Q: The target is the Clustered mitochondria protein N-terminal domain-containing protein from Mesangiospermae.

Target sequence: MAPKSGKGKTNKAKAEKKKKEEKAVAPSLVDIIVVTPFDSQVVLKGISTDKILDVRKLLAVKVETCHFTNYSLSHEVKGQRLNDRVEVVTLKPCLLRMVEGR

Starting minibinder: SSEEARLRREAFQLALEVIRKNLGPRGVRVFPDLWVQSRAHQEFVYSAYLHARRTGDYEEYAAIHLRHMRREMRREAARERAAAASGLSPAASQ

A model of the two together, with the target as the first chain:
């Protein structure tokens, strides 16, 4: 018996399947702006699954910031110190300040 | 457009090559599946590629994909371990 499913409604099936697949974790690009202790700005290109730890790793490899080794990151707008597990997407805007000392 | 289609293929192929070189056969299996089955992943790959073309920074392009894929592969491995543990439970059938 051949499976004949009158799939003239394949657009609905594709849309539903597309919605399920679009709910799979797909990151987006995120601009992460970091203000250095000298009040200059460094823009990092991150992804939506990045955390503060990843930001510190990115800063460690950039020539503009790699020499800063004893700092924490705080959210500029809220003034809140951020632990390494905080996801960058929860920070709106993603504007961070390097603060001397950990 | 045909130019956009070409750029999308280039973006995919460059990302796949980065993944093949750094993450091996498992990455090569996982990445194309995400790309084919998810418009969001297709757009992510394309957007990252356009950014890399504008800036000339293809090391950043590679790093973005490797971070994402390592996280996805970690999630996949965790799901596999959970499925195996559940399959070891008595009467894991319905």
């Amino acid at each position: 018996m051949a499976p004949k499913s009158g799939k003239g409604k394949t657009n609905k099936a594709k849309a539903e399947k597309k919605k399920k697949e679009e709910k799979a974790v797909a990151p987006s690009l995120v601009d992460i702006i970091v203000v250095t202790p000298f009040d200059s700005q460094v823009v990092l290109k991150g992804i939506s699954t990045d955390k503060i730890l990843d930001v510190r790793k990115l800063l460690a490899v950039k020539v503009e910031t790699c020499h800063f080794t004893n700092y924490s990151l705080s959210h500029e707008v809220k003034g809140q110190r951020l632990n390494d597990r905080v996801e960058v997407v929860t920070l709106k805007p993603c504007l961070l300040r390097m603060v001397e000392g950990r | 457009s045909s130019e956009e289609a070409r750029l999308r293929r280039e973006a995919f192929q460059l990302a796949l090559e980065v993944i093949r070189k750094n993450l091996g056969p498992r990455g090569v299996r996982v990445f194309p599946d995400l790309w084919v089955q998810s418009r969001a992943h297709q757009e992510f790959v394309y957007s990252a590629y356009l950014h890399a073309r504008r800036t000339g920074d293809y090391e950043e392009y590679a790093a973005i994909h490797l971070r994402h894929m390592r996280r996805e592969m970690r999630r996949e491995a965790a799901r596999e371990r959970a499925a195996a543990a559940s399959g070891l439970s008595p009467a894991a059938s319905q």

A: All structures here are predicted, and every binding outcome is computed from them rather than measured.

Q: What happens with the binder replacements Q37N and A48I?

A: Affinity is expected to stay about the same, so the starting design remains the parent, the design each mutant is made from. In binder helix 3, Ala48 only grazes target Leu29, while the larger Ile48 rests against it. However, binder Ile64 loses its contact with target Ile47, which may cancel the gain. Position 37, in helix 2, has no lasting target contact either way.

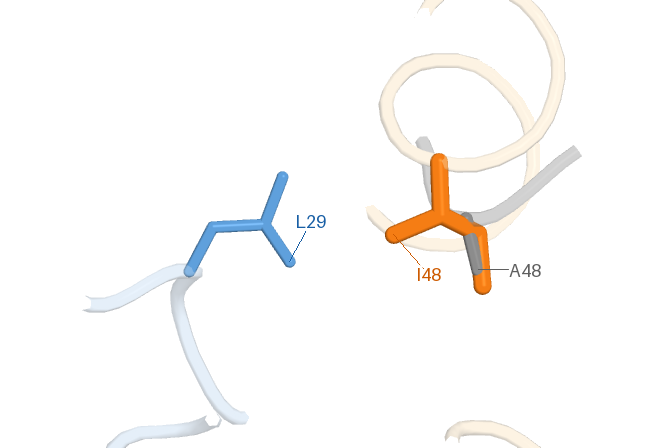
A48I is shown beside target Leu29, with the old side chain gray, the new one orange and the target residue blue. Here and below, any dashes link polar atoms that lie close in one sampled model; the text counts only contacts that most of the models share.

Q: How about F44I with E60D?

A: This mutant is predicted to diminish binding greatly. In the parent, Phe44 of helix 3 lies against target Pro27 and Ile47, and Glu60 of helix 4 against target Lys45. The mutant cannot be placed reliably on the target. Isoleucine lacks the broad aromatic face and aspartate has less reach, so either could be responsible.

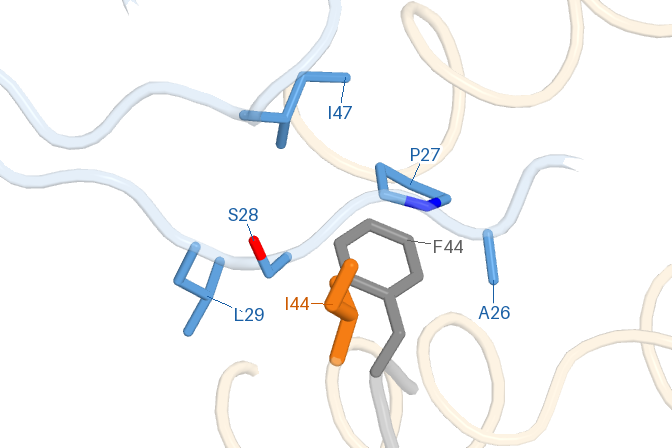
F44I is overlaid on the parent's pose, with target Pro27, Leu29 and Ile47.

Q: What does H51A do?

A: It is expected to reduce affinity sharply. Binder His51, in helix 3, leans on target Lys45, and with alanine no dependable binding arrangement emerges. The ring probably offers the long lysine side chain a surface that a methyl group cannot supply.

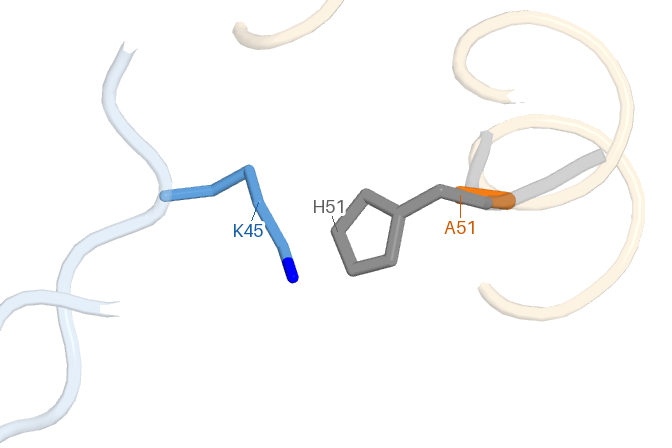
H51A is superimposed on the parent's pose beside target Lys45.

Q: And H41S?

A: Binding is predicted to diminish. Binder His41, early in helix 3, sits against Ala26 in a target loop, whereas the serine mutant's placement is uncertain. A small polar side chain may cover too little of that loop.

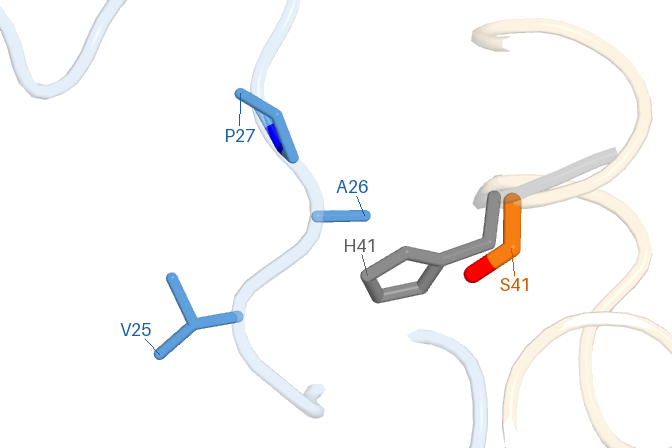
H41S appears in the parent's pose with target Val25, Ala26 and Pro27.

Q: What comes of pairing P32L with R39P?

A: The pair is expected to reduce affinity substantially. Neither binder Pro32 in helix 2 nor Arg39 in helix 3 touches the target consistently, and the mutant has no clear docking position, so contacts do not explain this. Proline lacks a backbone amide hydrogen and could disturb helix 3, while removing one could reshape helix 2.

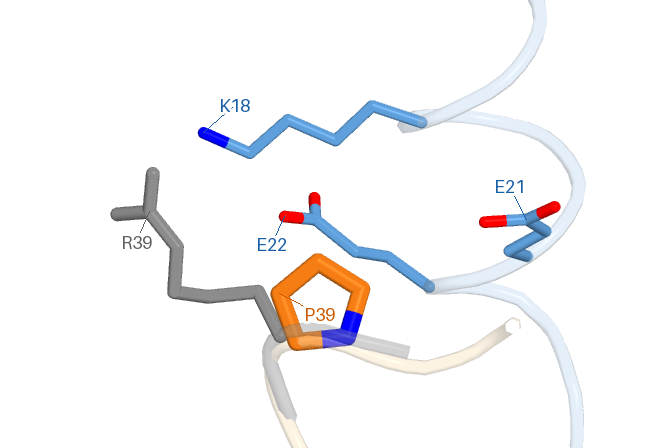
R39P is laid onto the parent's pose near target Lys18, Glu21 and Glu22.

Q: How do Q37N and H51N fare together?

A: They are predicted to diminish binding severely. Binder Gln37 has no stable contact to lose, but His51 meets target Lys45, and the mutant's complex is poorly defined. The resemblance to H51A points toward loss of the ring, although this pair does not isolate it.

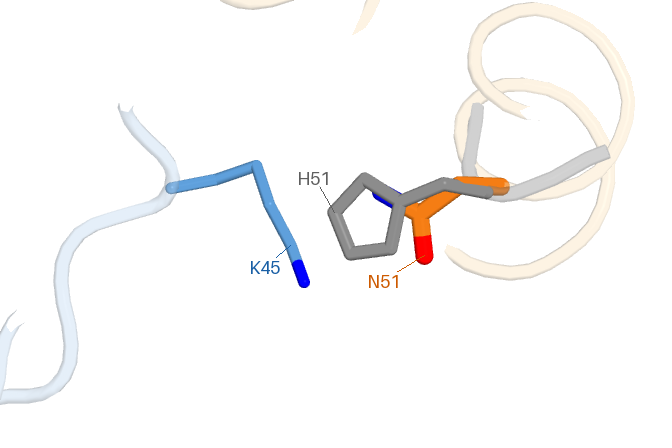
H51N is set in the parent's pose next to target Lys45.

Q: What is the outcome for R67L?

A: A large reduction in affinity is expected. Binder Arg67, in helix 4, forms a salt bridge with Asp50 in a target loop. Uncharged leucine cannot pair with that carboxylate, which may be why the mutant finds no convincing fit.

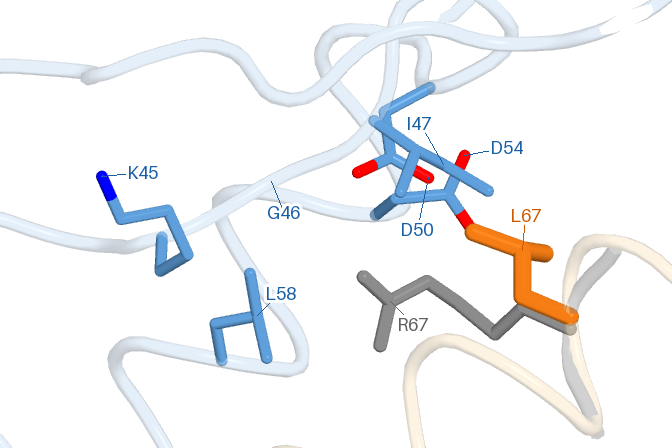
R67L is overlaid on the parent's pose, with target Asp50, Asp54 and Leu58.

Q: And R39Y combined with H68M?

A: Predicted binding diminishes greatly, so the parent is still the starting design. Its His68, in helix 4, rests on target Pro27, while its Arg39 has no regular partner on the target. The mutant's position is unresolved. Flexible methionine may suit proline less than a flat ring does, but the tyrosine could also contribute.

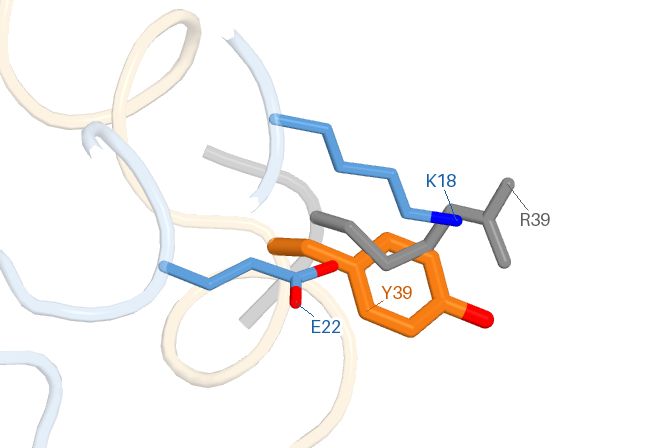
R39Y is shown in the parent's pose with target Lys18 and Glu22.

Q: What about Q37N with S47A?

A: This mutant is expected to enhance affinity, and it becomes the parent, carrying both replacements forward. Binder position 37 still makes no lasting contact, and position 47 in helix 3 only brushes target Leu29 as either serine or alanine, so the contacts offer no explanation. Alanine favors helices and may steady this one, but neither replacement is tested alone.

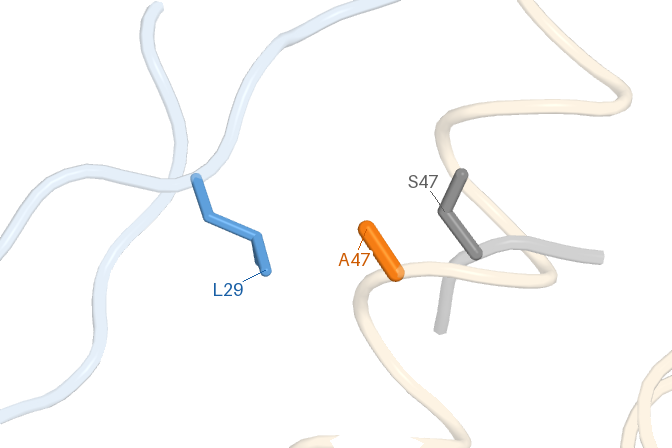
S47A is shown beside target Leu29.

Q: How does I64V compare with that parent?

A: It is predicted to diminish binding sharply. Binder Ile64, in helix 4, meets Ile47 on a target strand, and the valine mutant has no trustworthy placement. Valine is just one carbon smaller, which suggests that this hydrophobic contact depends on a close fit.

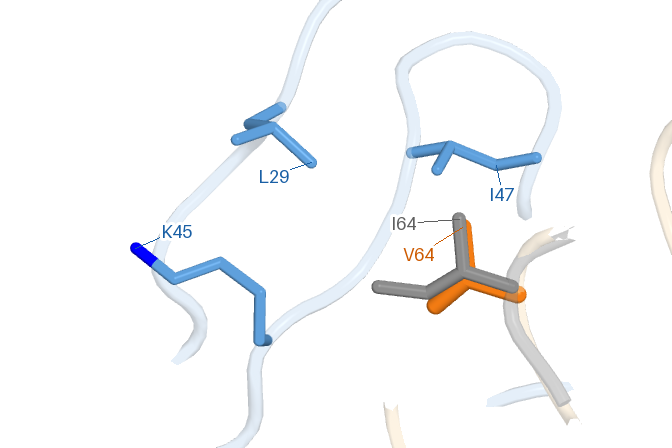
I64V is superimposed on the parent's pose with target Leu29, Lys45 and Ile47.

Q: What does H68F do?

A: Expected affinity is greatly reduced. Binder His68 lies against target Pro27, but with phenylalanine the binding arrangement becomes uncertain. A ring alone is apparently not enough. Histidine's compact size or polar nitrogens may matter, which would also fit the earlier mutant containing H68M.

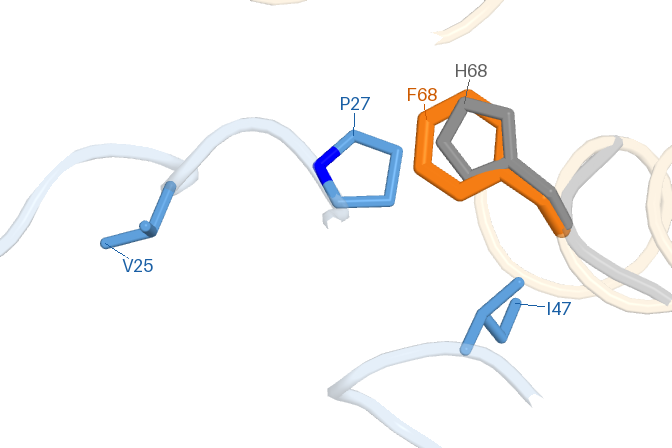
H68F is shown with target Val25, Pro27 and Ile47.

Q: And R67N?

A: This replacement is predicted to diminish binding severely. The parent's Arg67 pairs with target Asp50, while the mutant lacks a well-defined complex. Polar asparagine and nonpolar leucine fare alike, suggesting that the position needs arginine's positive charge, its reach, or both.

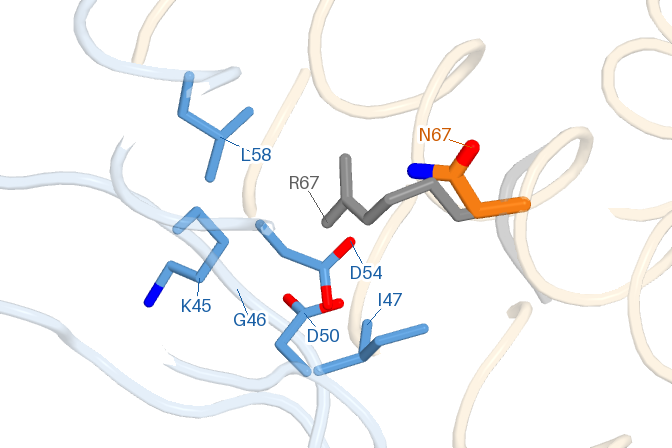
R67N is laid onto the parent's pose near target Asp50, Asp54 and Leu58.

Q: What follows from S38Y?

A: It is expected to reduce affinity by a wide margin. Binder Ser38 sits in the loop before helix 3 with no persistent target contact, and the mutant cannot be positioned reliably, so no lost contact accounts for the result. Bulky tyrosine might crowd the nearby target loop or alter the binder's turn.

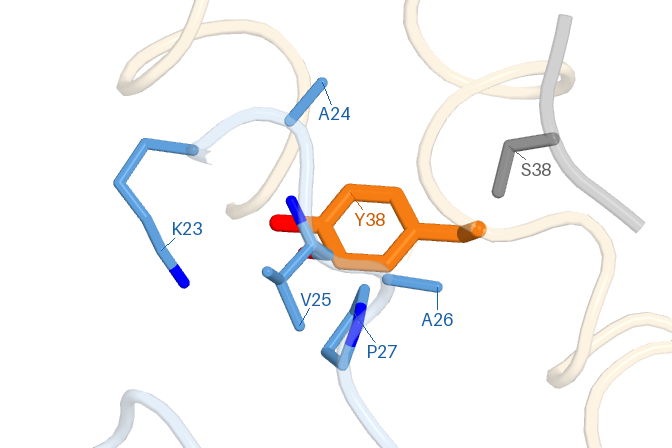
S38Y appears in the parent's pose alongside target Lys23 through Pro27.

Q: How does A40V fare?

A: Binding is predicted to diminish greatly. Binder Ala40, in helix 3, just skims target Ala26, and with valine no clear fit emerges. There may be too little room for a branched side chain, and valine is also less favorable in a helix.

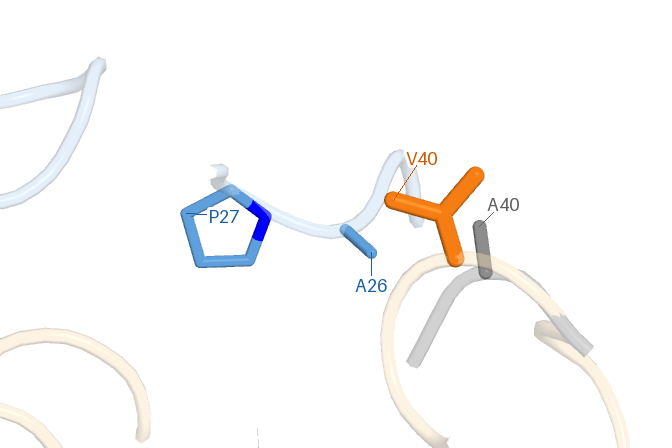
A40V is overlaid on the parent's pose beside target Ala26 and Pro27.

Q: What if I19V accompanies H68F?

A: Together they are expected to reduce affinity steeply. Binder Ile19, in helix 1, has no regular target contact, whereas His68 meets target Pro27, and the mutant's placement is doubtful. H68F alone already gives a large predicted loss. I19V does not rescue it, and its own effect is unknown.

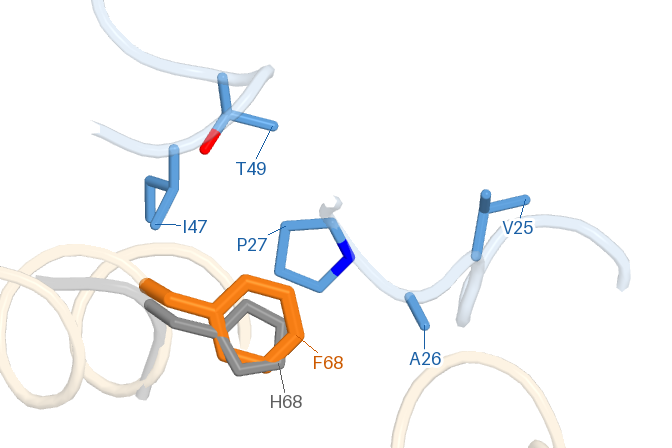
H68F is set in the parent's pose with target Pro27, Ile47 and Thr49.

Q: What is the result of A63G?

A: It is predicted to boost binding, and it joins Q37N and S47A in the new parent. Binder position 63, in helix 4, makes no sustained target contact as either residue. About a turn away, however, binder Glu60 gains a hydrogen bond to the backbone of target Lys45. Glycine usually destabilizes helices, but here removing the methyl group may let Glu60 settle against the target strand.

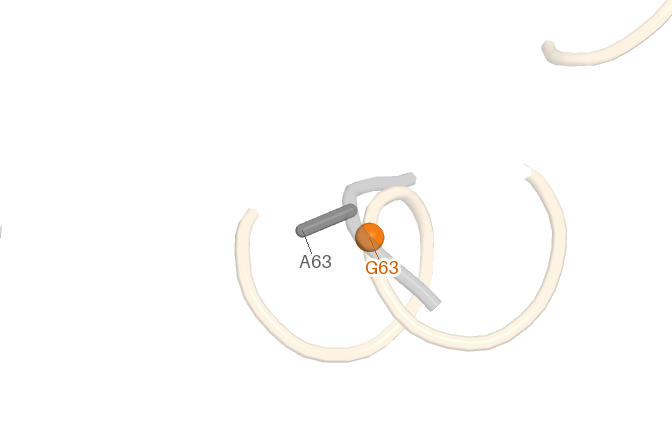
A63G is shown in close-up, with no target residue near enough to be drawn.

Q: How about R71K?

A: This mutant is expected to reduce affinity. Binder Arg71, in helix 4, rests against target Thr49, hydrogen-bonds to its side chain and backbone, and forms salt bridges with target Asp50 and Asp54. Lysine keeps all of these, but the bond from binder Glu60 to the target Lys45 backbone disappears. Arginine's broad guanidinium group may hold the helix in a better position than lysine's single amine does.

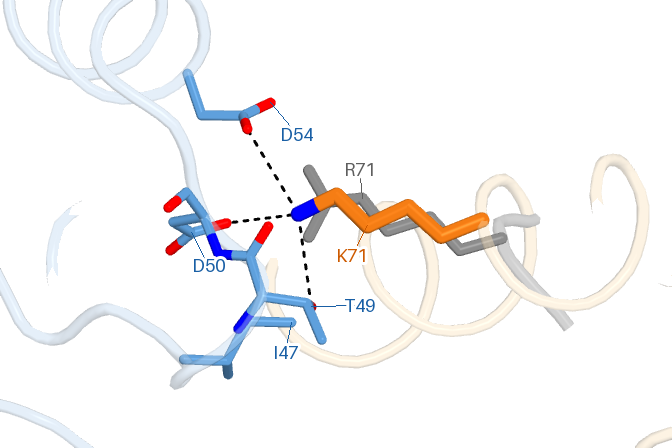
R71K is shown with target Ile47, Thr49, Asp50 and Asp54.

Q: And A48L with I64M?

A: The pair is predicted to diminish binding greatly, and the parent stays. Binder Ala48 now lies against target Leu29 in the parent, as does Leu48 in the mutant. Binder Met64 keeps the contact with target Ile47 and also reaches target Leu29, Lys45 and Gly46. Yet the binder shifts, and its Glu60 loses the hydrogen bond to the target backbone. Extra bulk at either position may push it out of its favored seat.

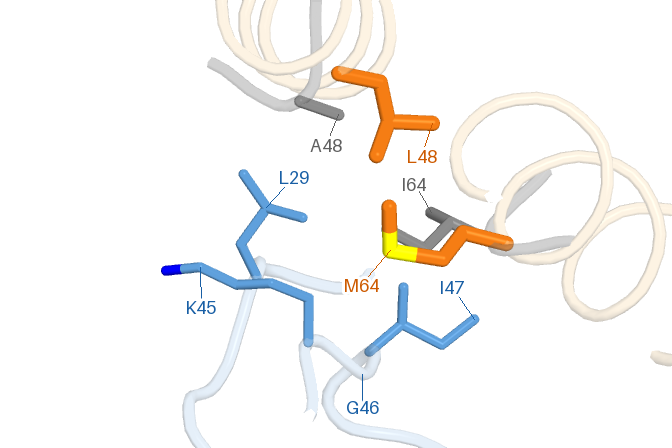
I64M and A48L are shown with target Leu29, Lys45, Gly46 and Ile47.

Q: Which design is best overall?

A: The one carrying Q37N, S47A and A63G, which together are expected to enhance affinity greatly over the start.

Its sequence: SSEEARLRREAFQLALEVIRKNLGPRGVRVFPDLWVNSRAHQEFVYAAYLHARRTGDYEEYAGIHLRHMRREMRREAARERAAAASGLSPAASQ

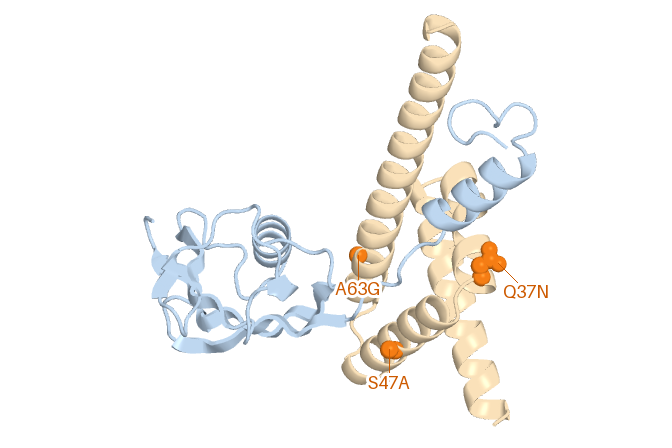
The whole final complex is shown with the target pale blue, the binder pale orange and the side chains that differ from the start as orange spheres.

Q: What does this target want from a binder?

A: The predictions favor a closely fitted surface on binder helices 3 and 4. At its hydrophobic center, aromatic Phe44 covers target Pro27, Leu29 and Ile47, Ile64 meets target Ile47, and Ala48 meets target Leu29. Three binder histidines surround it: His41 on target Ala24 through Ala26, His51 on target Lys45, and His68 on target Pro27.

They also favor long, positive side chains facing the target's acidic patch, with binder Arg67 at target Asp50 and binder Arg71, in preference to lysine, at target Thr49, Asp50 and Asp54. Binder Glu60 supplies the reach to bond with the target Lys45 backbone.

The predictions argue against shrinking the main contact residues, neutralizing Arg67, exchanging His68 for a hydrophobic residue, or adding bulk at binder positions 38 and 40. More contacts need not help, and the predicted gains here come with smaller side chains beside or away from the interface, leaving its main residues intact.